# Side-chain replacements in a nanobody against a helix-turn-helix regulator

The target is a helix-turn-helix transcriptional regulator from Hyphomonadaceae.

Target sequence: MTRKPDPSVDYQIGQRIRSARIEASMTQSDLGQALGCSSQQIHKYERGSNRVSAGTLFIIAEALGQNLEWFFLDAKKPDAVQFSGSYQIH

Starting nanobody, numbered sequentially like the target: QVQLVETGGGLVQAGGSLRLSCAASGNIASFSYMGWYRQAPGKQRELVAAIVRIGMEIYADSVQGRFTISRDNAKNAVYLQMNSLTPEDTAVYFCNAKKRGPDLTGPAEPYWGQGTQVTVSS

The two are predicted to dock like this:
């Protein structure tokens, strides 16, 4: 059973990947080398048309020398996120 | 503050080799990213090679197979071995390092060297 991803979160992460890659003066091919994927796959991540797994994002952060949490800065929380009864927000 | 100093540049004939060194004033083991960049006159700065904390190496297509990046934490230095040089490799070469800040929500903090000239004559 698959849950449809929130496009605005994936879009924000993609934009940050692109921004950090350009700041690092890397091509999409350079970043693809780090992930073992094509430059076309990097392009899709950057546009937010493919969801980036947590493991993939970790590798991206390492390849770009960026802090992992930075990719989520100012990202909107998904509207449909459910909280368990044991989870408390401070 | 962290300072990076490049050495090893100079004039070399086409087909020759050079080894660039980047000495750091801080502990290089604390950097999440270390890399070499180059900028030729009238061109934008481009990545040459990078090495990250987990040991992954990244190379620009134009240098793949000819250049090798390495890191020696004991000597607190990063190296770029450049073989089979051509006049198109002529540029100022810069050492770059990024350090994860204590606040993991902020961008990584970049550090740059002053650059070293590499000139490859035909």
């Amino acid at each position: 059973m698959t849950r449809k991803p929130d496009p605005s979160v994936d879009y924000q992460i993609g934009q940050r990947i692109r921004s950090a890659r350009i700041e690092a003066s890397m091509t999409q091919s350079d970043l693809g080398q780090a992930l073992g994927c094509s430059s076309q796959q990097i392009h899709k991540y950057e546009r937010g048309s493919n969801r980036v797994s947590a493991g993939t994002l970790f590798i991206i952060a390492e390849a770009l020398g960026q802090n992992l949490e930075w990719f989520f800065l100012d990202a909107k929380k998904p509207d449909a996120v459910q909280f368990s009864g044991s989870y408390q927000i401070h | 503050q962290v300072q990076l100093v490049e050495t090893g540049g100079g004039l070399v004939q086409a087909g020759g080799s050079l080894r660039l060194s980047c000495a750091a004033s801080g502990n290089i083991a604390s950097f999440s990213y270390m890399g070499w960049y180059r900028q030729a006159p009238g061109k934008q700065r481009e990545l040459v090679a990078a090495i990250v904390r987990i040991g992954m190496e990244i190379y620009a297509d134009s240098v793949q197979g000819r250049f090798t990046i390495s890191r020696d934490n004991a000597k607190n230095a990063v190296y770029l071995q450049m073989n089979s040089l051509t006049p198109e490799d002529t540029a100022v070469y810069f050492c770059n390092a990024k350090k994860r800040g204590p606040d993991l929500t902020g961008p990584a903090e970049p550090y740059w060297g002053q650059g070293t000239q590499v000139t490859v004559s035909s």

All structures and binding effects described here are computed predictions, not measurements.

## 1. Mutant p.Ala108Ser

Nanobody Ala108, in CDR3, rests against the target's loop residue Gln66 and hydrogen-bonds to it through its own backbone. With p.Ala108Ser, predicted binding is unchanged. Serine keeps that bond and adds one to the backbone of target Gly65, apparently too little to matter alone. The starting nanobody remains the best design so far.

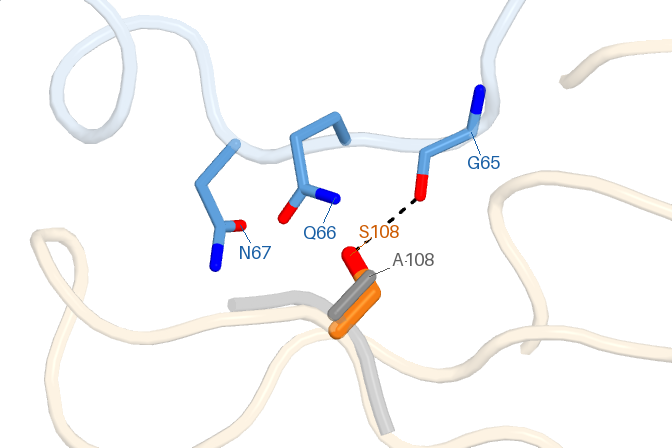
The replacement p.Ala108Ser near target Gly65, Gln66 and Asn67, with the old side chain gray, the new one orange and target residues blue. Only one of the repeated predictions is pictured each time, with dashes for its possible hydrogen bonds; the discussion ignores those that don't recur across predictions.

## 2. Mutant p.Lys98His, p.Gly106Leu

In CDR3, Lys98 forms a salt bridge with target Glu23 and bonds to the Leu64 backbone, while the Gly106 backbone bonds to target Asn67. Predicted affinity holds steady, and neither replacement is kept. Both new residues merely graze the target, though nanobody Leu104 now meets target Glu69. The lost bonds appear dispensable or compensated.

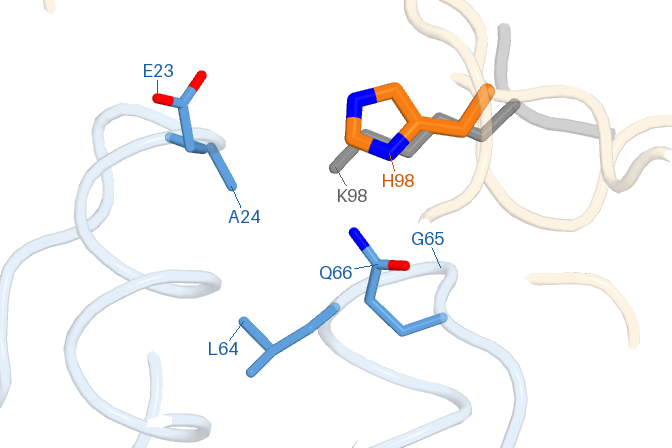
The replacement p.Lys98His near target Glu23, Leu64 and Gly65.

## 3. Mutant p.Ile58Trp, p.Gly106Phe

Ile58 of CDR2 lies against the target's helical residues Asp30, Ala34 and Ala63, and nanobody Gly106 bonds to target Asn67. The pair is predicted to diminish binding and is discarded. No reliable arrangement of the complex emerges, so crowding by either aromatic ring is only a conjecture.

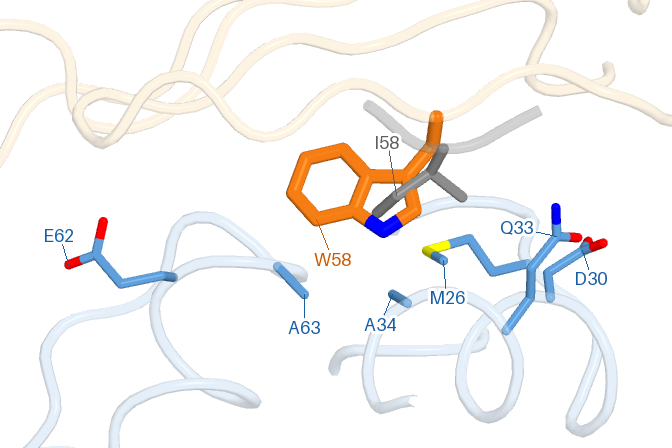
The replacement p.Ile58Trp near target Asp30, Ala34 and Ala63.

## 4. Mutant p.Ile58Tyr, p.Ala108Arg

These replacements enlarge nanobody Ile58, beside target Ala34 and Ala63, and nanobody Ala108, beside target Gln66. Predicted affinity falls, and both are dropped. Again the binding geometry is uncertain. An aromatic residue at 58 is common to mutants 3 and 4, suggesting limited room there, although neither isolates it.

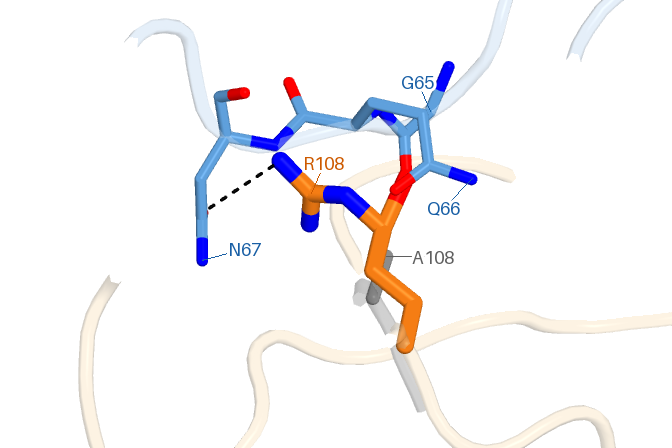
The replacement p.Ala108Arg near target Gly65, Gln66 and Asn67.

## 5. Mutant p.Ile54Tyr, p.Gly101Gln

Ile54 of CDR2 touches the target's helical Glu62, whereas Gly101 of CDR3 has no lasting partner. Predicted binding is unchanged, so the starting design stands. Tyrosine reaches target Phe58 as well as Glu62, and glutamine brushes Asn67. These added contacts may be too peripheral to help.

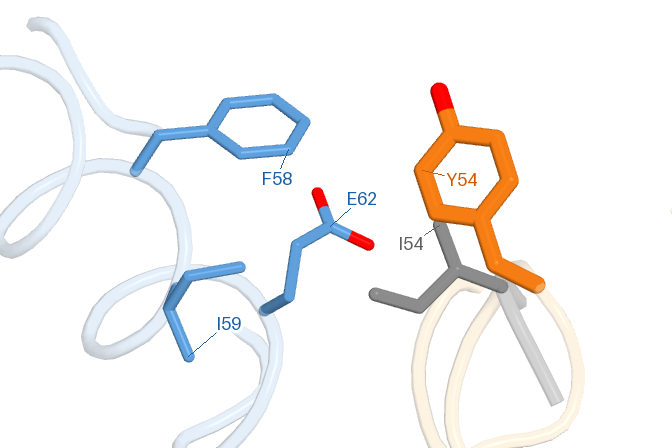
The replacement p.Ile54Tyr near target Phe58, Ile59 and Glu62.

## 6. Mutant p.Tyr33Arg, p.Ala108Ser

Tyr33 of CDR1 lies against target Met26, Ala63, Leu64 and Gly65, and nanobody Ala108 adjoins target Gln66. Predicted binding is greatly improved, making this the best design so far.

Arg33 hydrogen-bonds to the backbone of target Ala63, near the end of a helix, where exposed carbonyls typically welcome a positive donor. Ser108 bonds to target Gly65 and Gln66. Nanobody Ser32 and Leu104 gain contacts, while Gly106 loses its bond. Since p.Ala108Ser alone was neutral, position 33 probably drives the gain, perhaps with help from serine. Removing the rigid ring may matter as much as adding arginine.

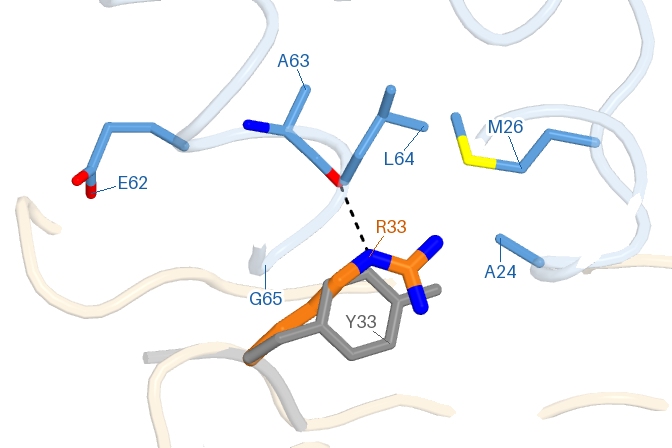
The replacement p.Tyr33Arg near target Met26, Ala63, Leu64 and Gly65.

## 7. Mutant p.Ser32Leu, p.Lys98Leu

Ser32 of CDR1 bonds to the backbone of target Gly65, and nanobody Lys98 engages target Glu23 and Leu64. Predicted affinity stays level, and the replacements are set aside. Both leucines settle against target Gly65, while nanobody Ile54 and Arg100 gain hydrogen bonds. These contacts plausibly offset the polar ones lost.

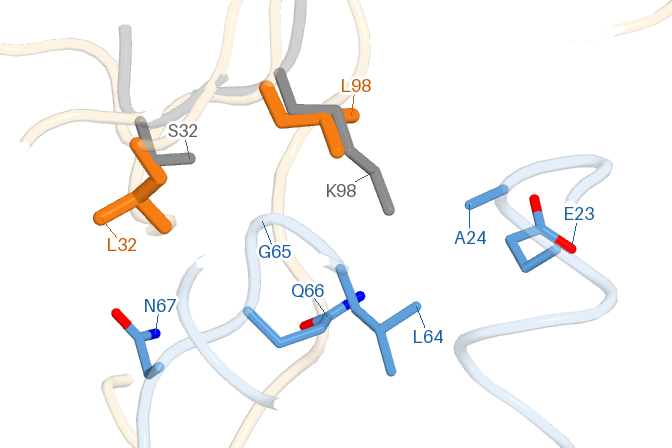
The replacements p.Ser32Leu and p.Lys98Leu near target Glu23, Leu64, Gly65 and Gln66.

## 8. Mutant p.Pro107Phe

Pro107 of CDR3 only skims target Gln66 and Trp70. Phenylalanine leaves predicted binding unchanged and is not adopted. Its ring contacts both residues and extends to target Ala20 and Glu23. There is evidently room, but the contacts do not explain why filling it brings no benefit.

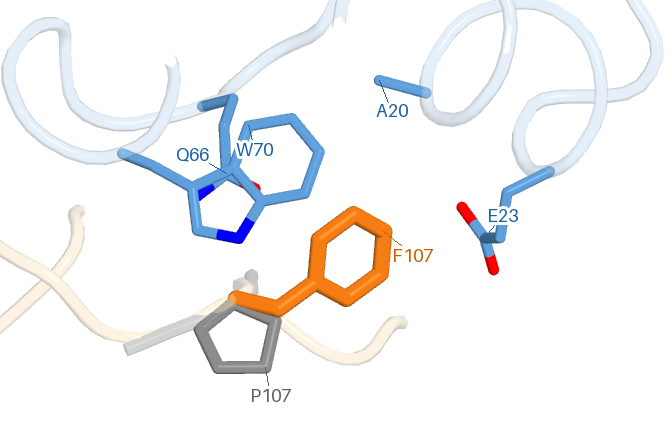
The replacement p.Pro107Phe near target Ala20, Glu23, Gln66 and Trp70.

## 9. Mutant p.Gly101Ser

Nanobody Gly101 now makes faint contact with the target's loop residue Asn67. Serine is predicted to boost binding and joins the best design so far. The new hydrogen bond to Asn67 comes from its backbone, so the benefit may lie in how CDR3 is held rather than in the hydroxyl. Glutamine formed no such bond in mutant 5, in a different background.

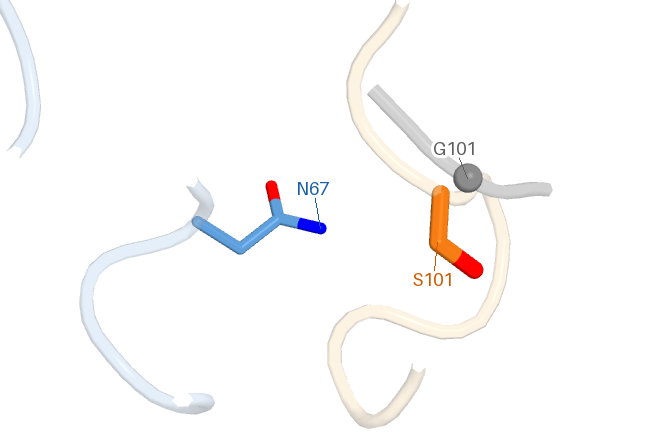
The replacement p.Gly101Ser beside target Asn67.

## 10. Mutant p.Met56Val, p.Leu104Asp

Met56 of CDR2 spans the target's helical Ile59, Glu62 and Ala63, and Leu104 of CDR3 leans on target Glu69. Predicted affinity falls sharply, and the mutant is rejected. The shorter valine touches only target Ala34, while aspartate brings a negative charge close to Glu69. Lost packing and repulsion could both contribute.

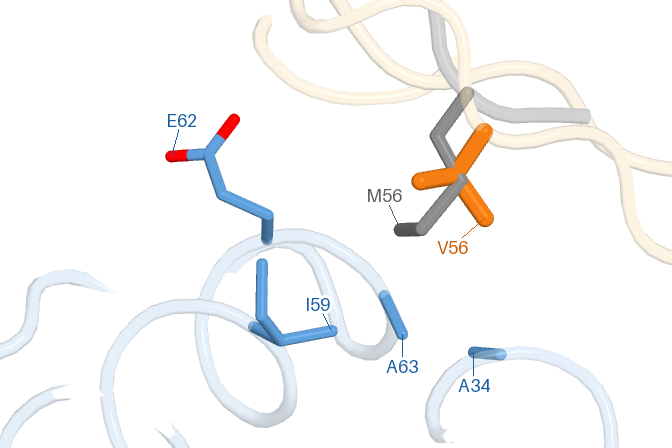
The replacement p.Met56Val near target Ala34, Ile59, Glu62 and Ala63.

## 11. Mutant p.Ser32Asn, p.Arg100Lys, p.Leu104Arg

Nanobody Ser32 bonds to target Gly65, and Leu104 contacts target Glu69. Arg100 of CDR3 forms a salt bridge with target Glu62 and touches Gln66 and Asn67. Together the replacements leave predicted binding unchanged, and none is retained. Asn32 and Lys100 lose steady contact, but Arg104 forms a salt bridge with Glu69, which may balance those losses.

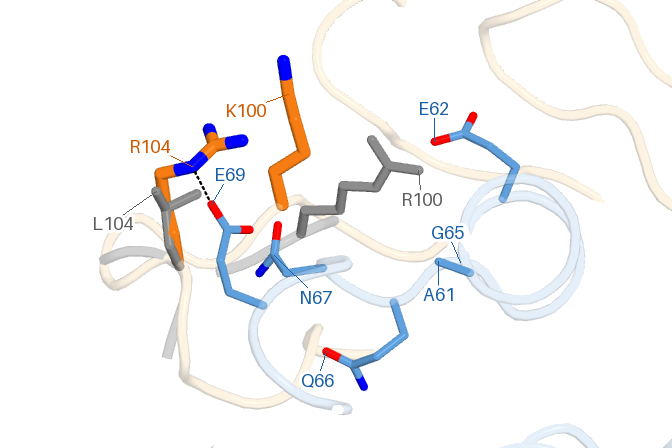
The replacements p.Arg100Lys and p.Leu104Arg near target Glu62, Gln66, Asn67 and Glu69.

## 12. Mutant p.Arg33Ile, p.Tyr59Gln, p.Ser101Tyr

Nanobody Arg33 bonds to target Ala63, while the backbones of Tyr59 (CDR2) and Ser101 bond to target Gln33 and Asn67, respectively. Predicted affinity is about the same, so the best design so far stands.

Both backbone bonds survive, as expected of interactions that need no particular side chain. Ile33 rests against target Ala63, and nanobody Ser32 and Arg53 engage target Glu62. Arginine thus seems replaceable at 33, consistent with the earlier gain arising partly from removing tyrosine.

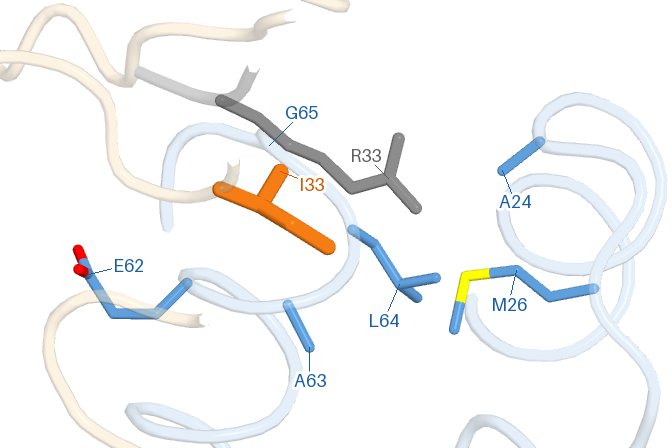
The replacement p.Arg33Ile near target Ala63, Leu64 and Gly65.

## 13. Mutant p.Val52Thr, p.Lys99Ile

Val52 of CDR2 touches target Glu62 and Ala63, while Lys99 of CDR3 has no stable contact. No change in binding is predicted, and neither replacement is kept. Threonine, similar in shape to valine, hydrogen-bonds to Glu62 but gives up Ala63, perhaps an even exchange. Ile99 remains uninvolved.

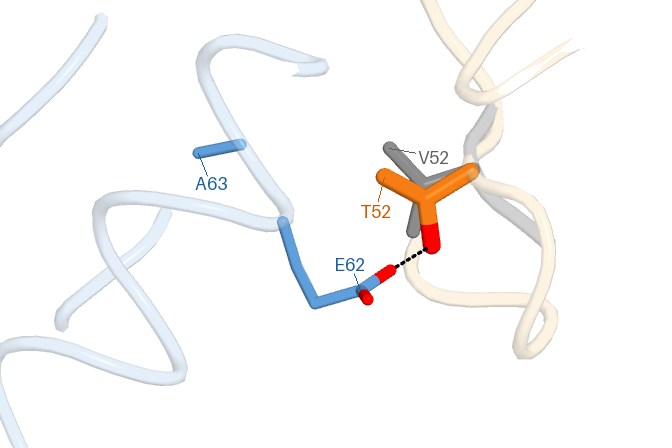
The replacement p.Val52Thr near target Glu62 and Ala63.

## 14. Mutant p.Met56Leu, p.Ser108Ala

Nanobody Met56 covers target Ile59, Glu62 and Ala63, and Ser108 bonds to target Gly65 and Gln66. Predicted binding is unchanged, and the pair is not carried forward. Leucine makes only light contact with target Ala34 and Ile59, while alanine preserves the backbone bond to Gln66. Tolerance of weaker packing at 56 points toward Asp104 as the problem in mutant 10, without clearing valine.

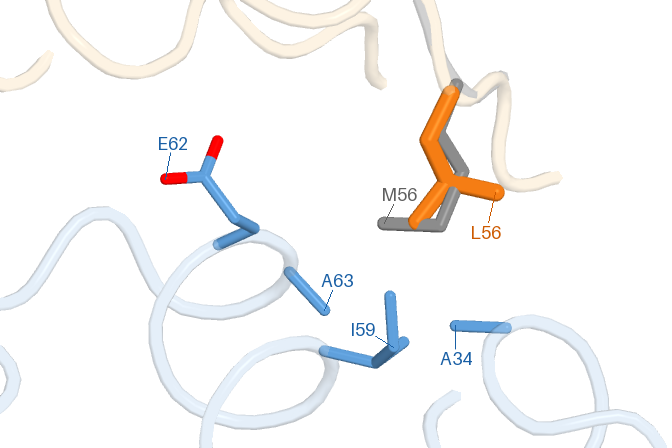
The replacement p.Met56Leu near target Ala34, Ile59, Glu62 and Ala63.

## 15. Mutant p.Val52Thr, p.Lys98Ile, p.Pro110His

Nanobody Val52 adjoins target Glu62 and Ala63, Lys98 pairs with target Glu23, and Pro110 of CDR3 just reaches that same glutamate. Predicted affinity rises, and all three replacements enter the best design so far.

Thr52 and the backbone of nanobody Ile54 bond to target Glu62. Ile98 lies against target Gly65, and His110 against the helical Glu23 and Ala24. Histidine may usefully occupy the surface that lysine vacates, but no replacement can be credited alone.

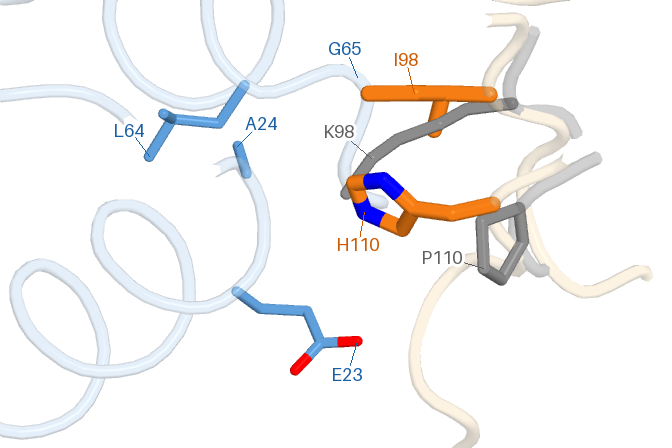
The replacements p.Lys98Ile and p.Pro110His near target Glu23, Ala24, Leu64 and Gly65.

## 16. Mutant p.Arg53Ser

Arg53 of CDR2, initially salt-bridged to target Glu62, now scarcely reaches it. Serine leaves predicted affinity where it was and is not retained. Its contact is equally faint, suggesting that this position contributes little here.

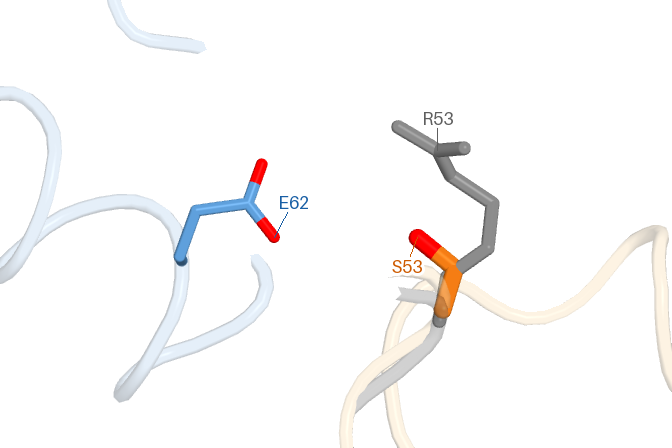
The replacement p.Arg53Ser beside target Glu62.

## What the predictions favor

Mutant 15 is the best design overall, carrying p.Tyr33Arg, p.Val52Thr, p.Lys98Ile, p.Gly101Ser, p.Ala108Ser and p.Pro110His. Its predicted binding is greatly improved over the start, although the modelled interface is only moderately confident.

Final sequence: QVQLVETGGGLVQAGGSLRLSCAASGNIASFSRMGWYRQAPGKQRELVAAITRIGMEIYADSVQGRFTISRDNAKNAVYLQMNSLTPEDTAVYFCNAIKRSPDLTGPSEHYWGQGTQVTVSS

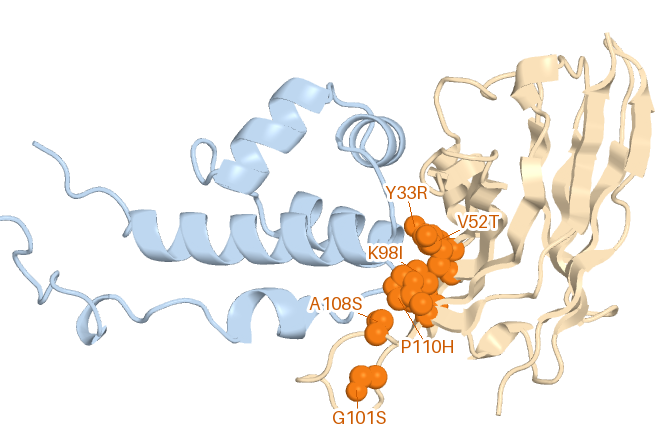
The final complex, with the target pale blue, the nanobody pale orange and side chains that differ from the start shown as orange spheres.

The modelled interface centers on the target's helix end and loop from Glu62 to Asn67. Nanobody Thr52 and Arg100 offer Glu62 a hydroxyl and a positive charge, while Ser32, Arg33, Ser101 and Ser108 hydrogen-bond along this stretch, mostly with a backbone on one side. Met56, Ile58 and Ile98 supply nonpolar packing, and His110 covers target Glu23 and Ala24. Framework Tyr37 and Leu47, never varied, contact the target from Ala24 to Asp30.

The predictions favor arginine, or possibly isoleucine, over tyrosine at nanobody position 33, and serine over glycine at 101. They accept methionine or leucine at 56 and leucine or arginine at 104, and favor Thr52, Ile98 and His110 as a group. They caution against an acidic residue facing target Glu69, aromatics at 58, valine at 56, phenylalanine at 106 and arginine at 108, although each was tried only alongside another replacement.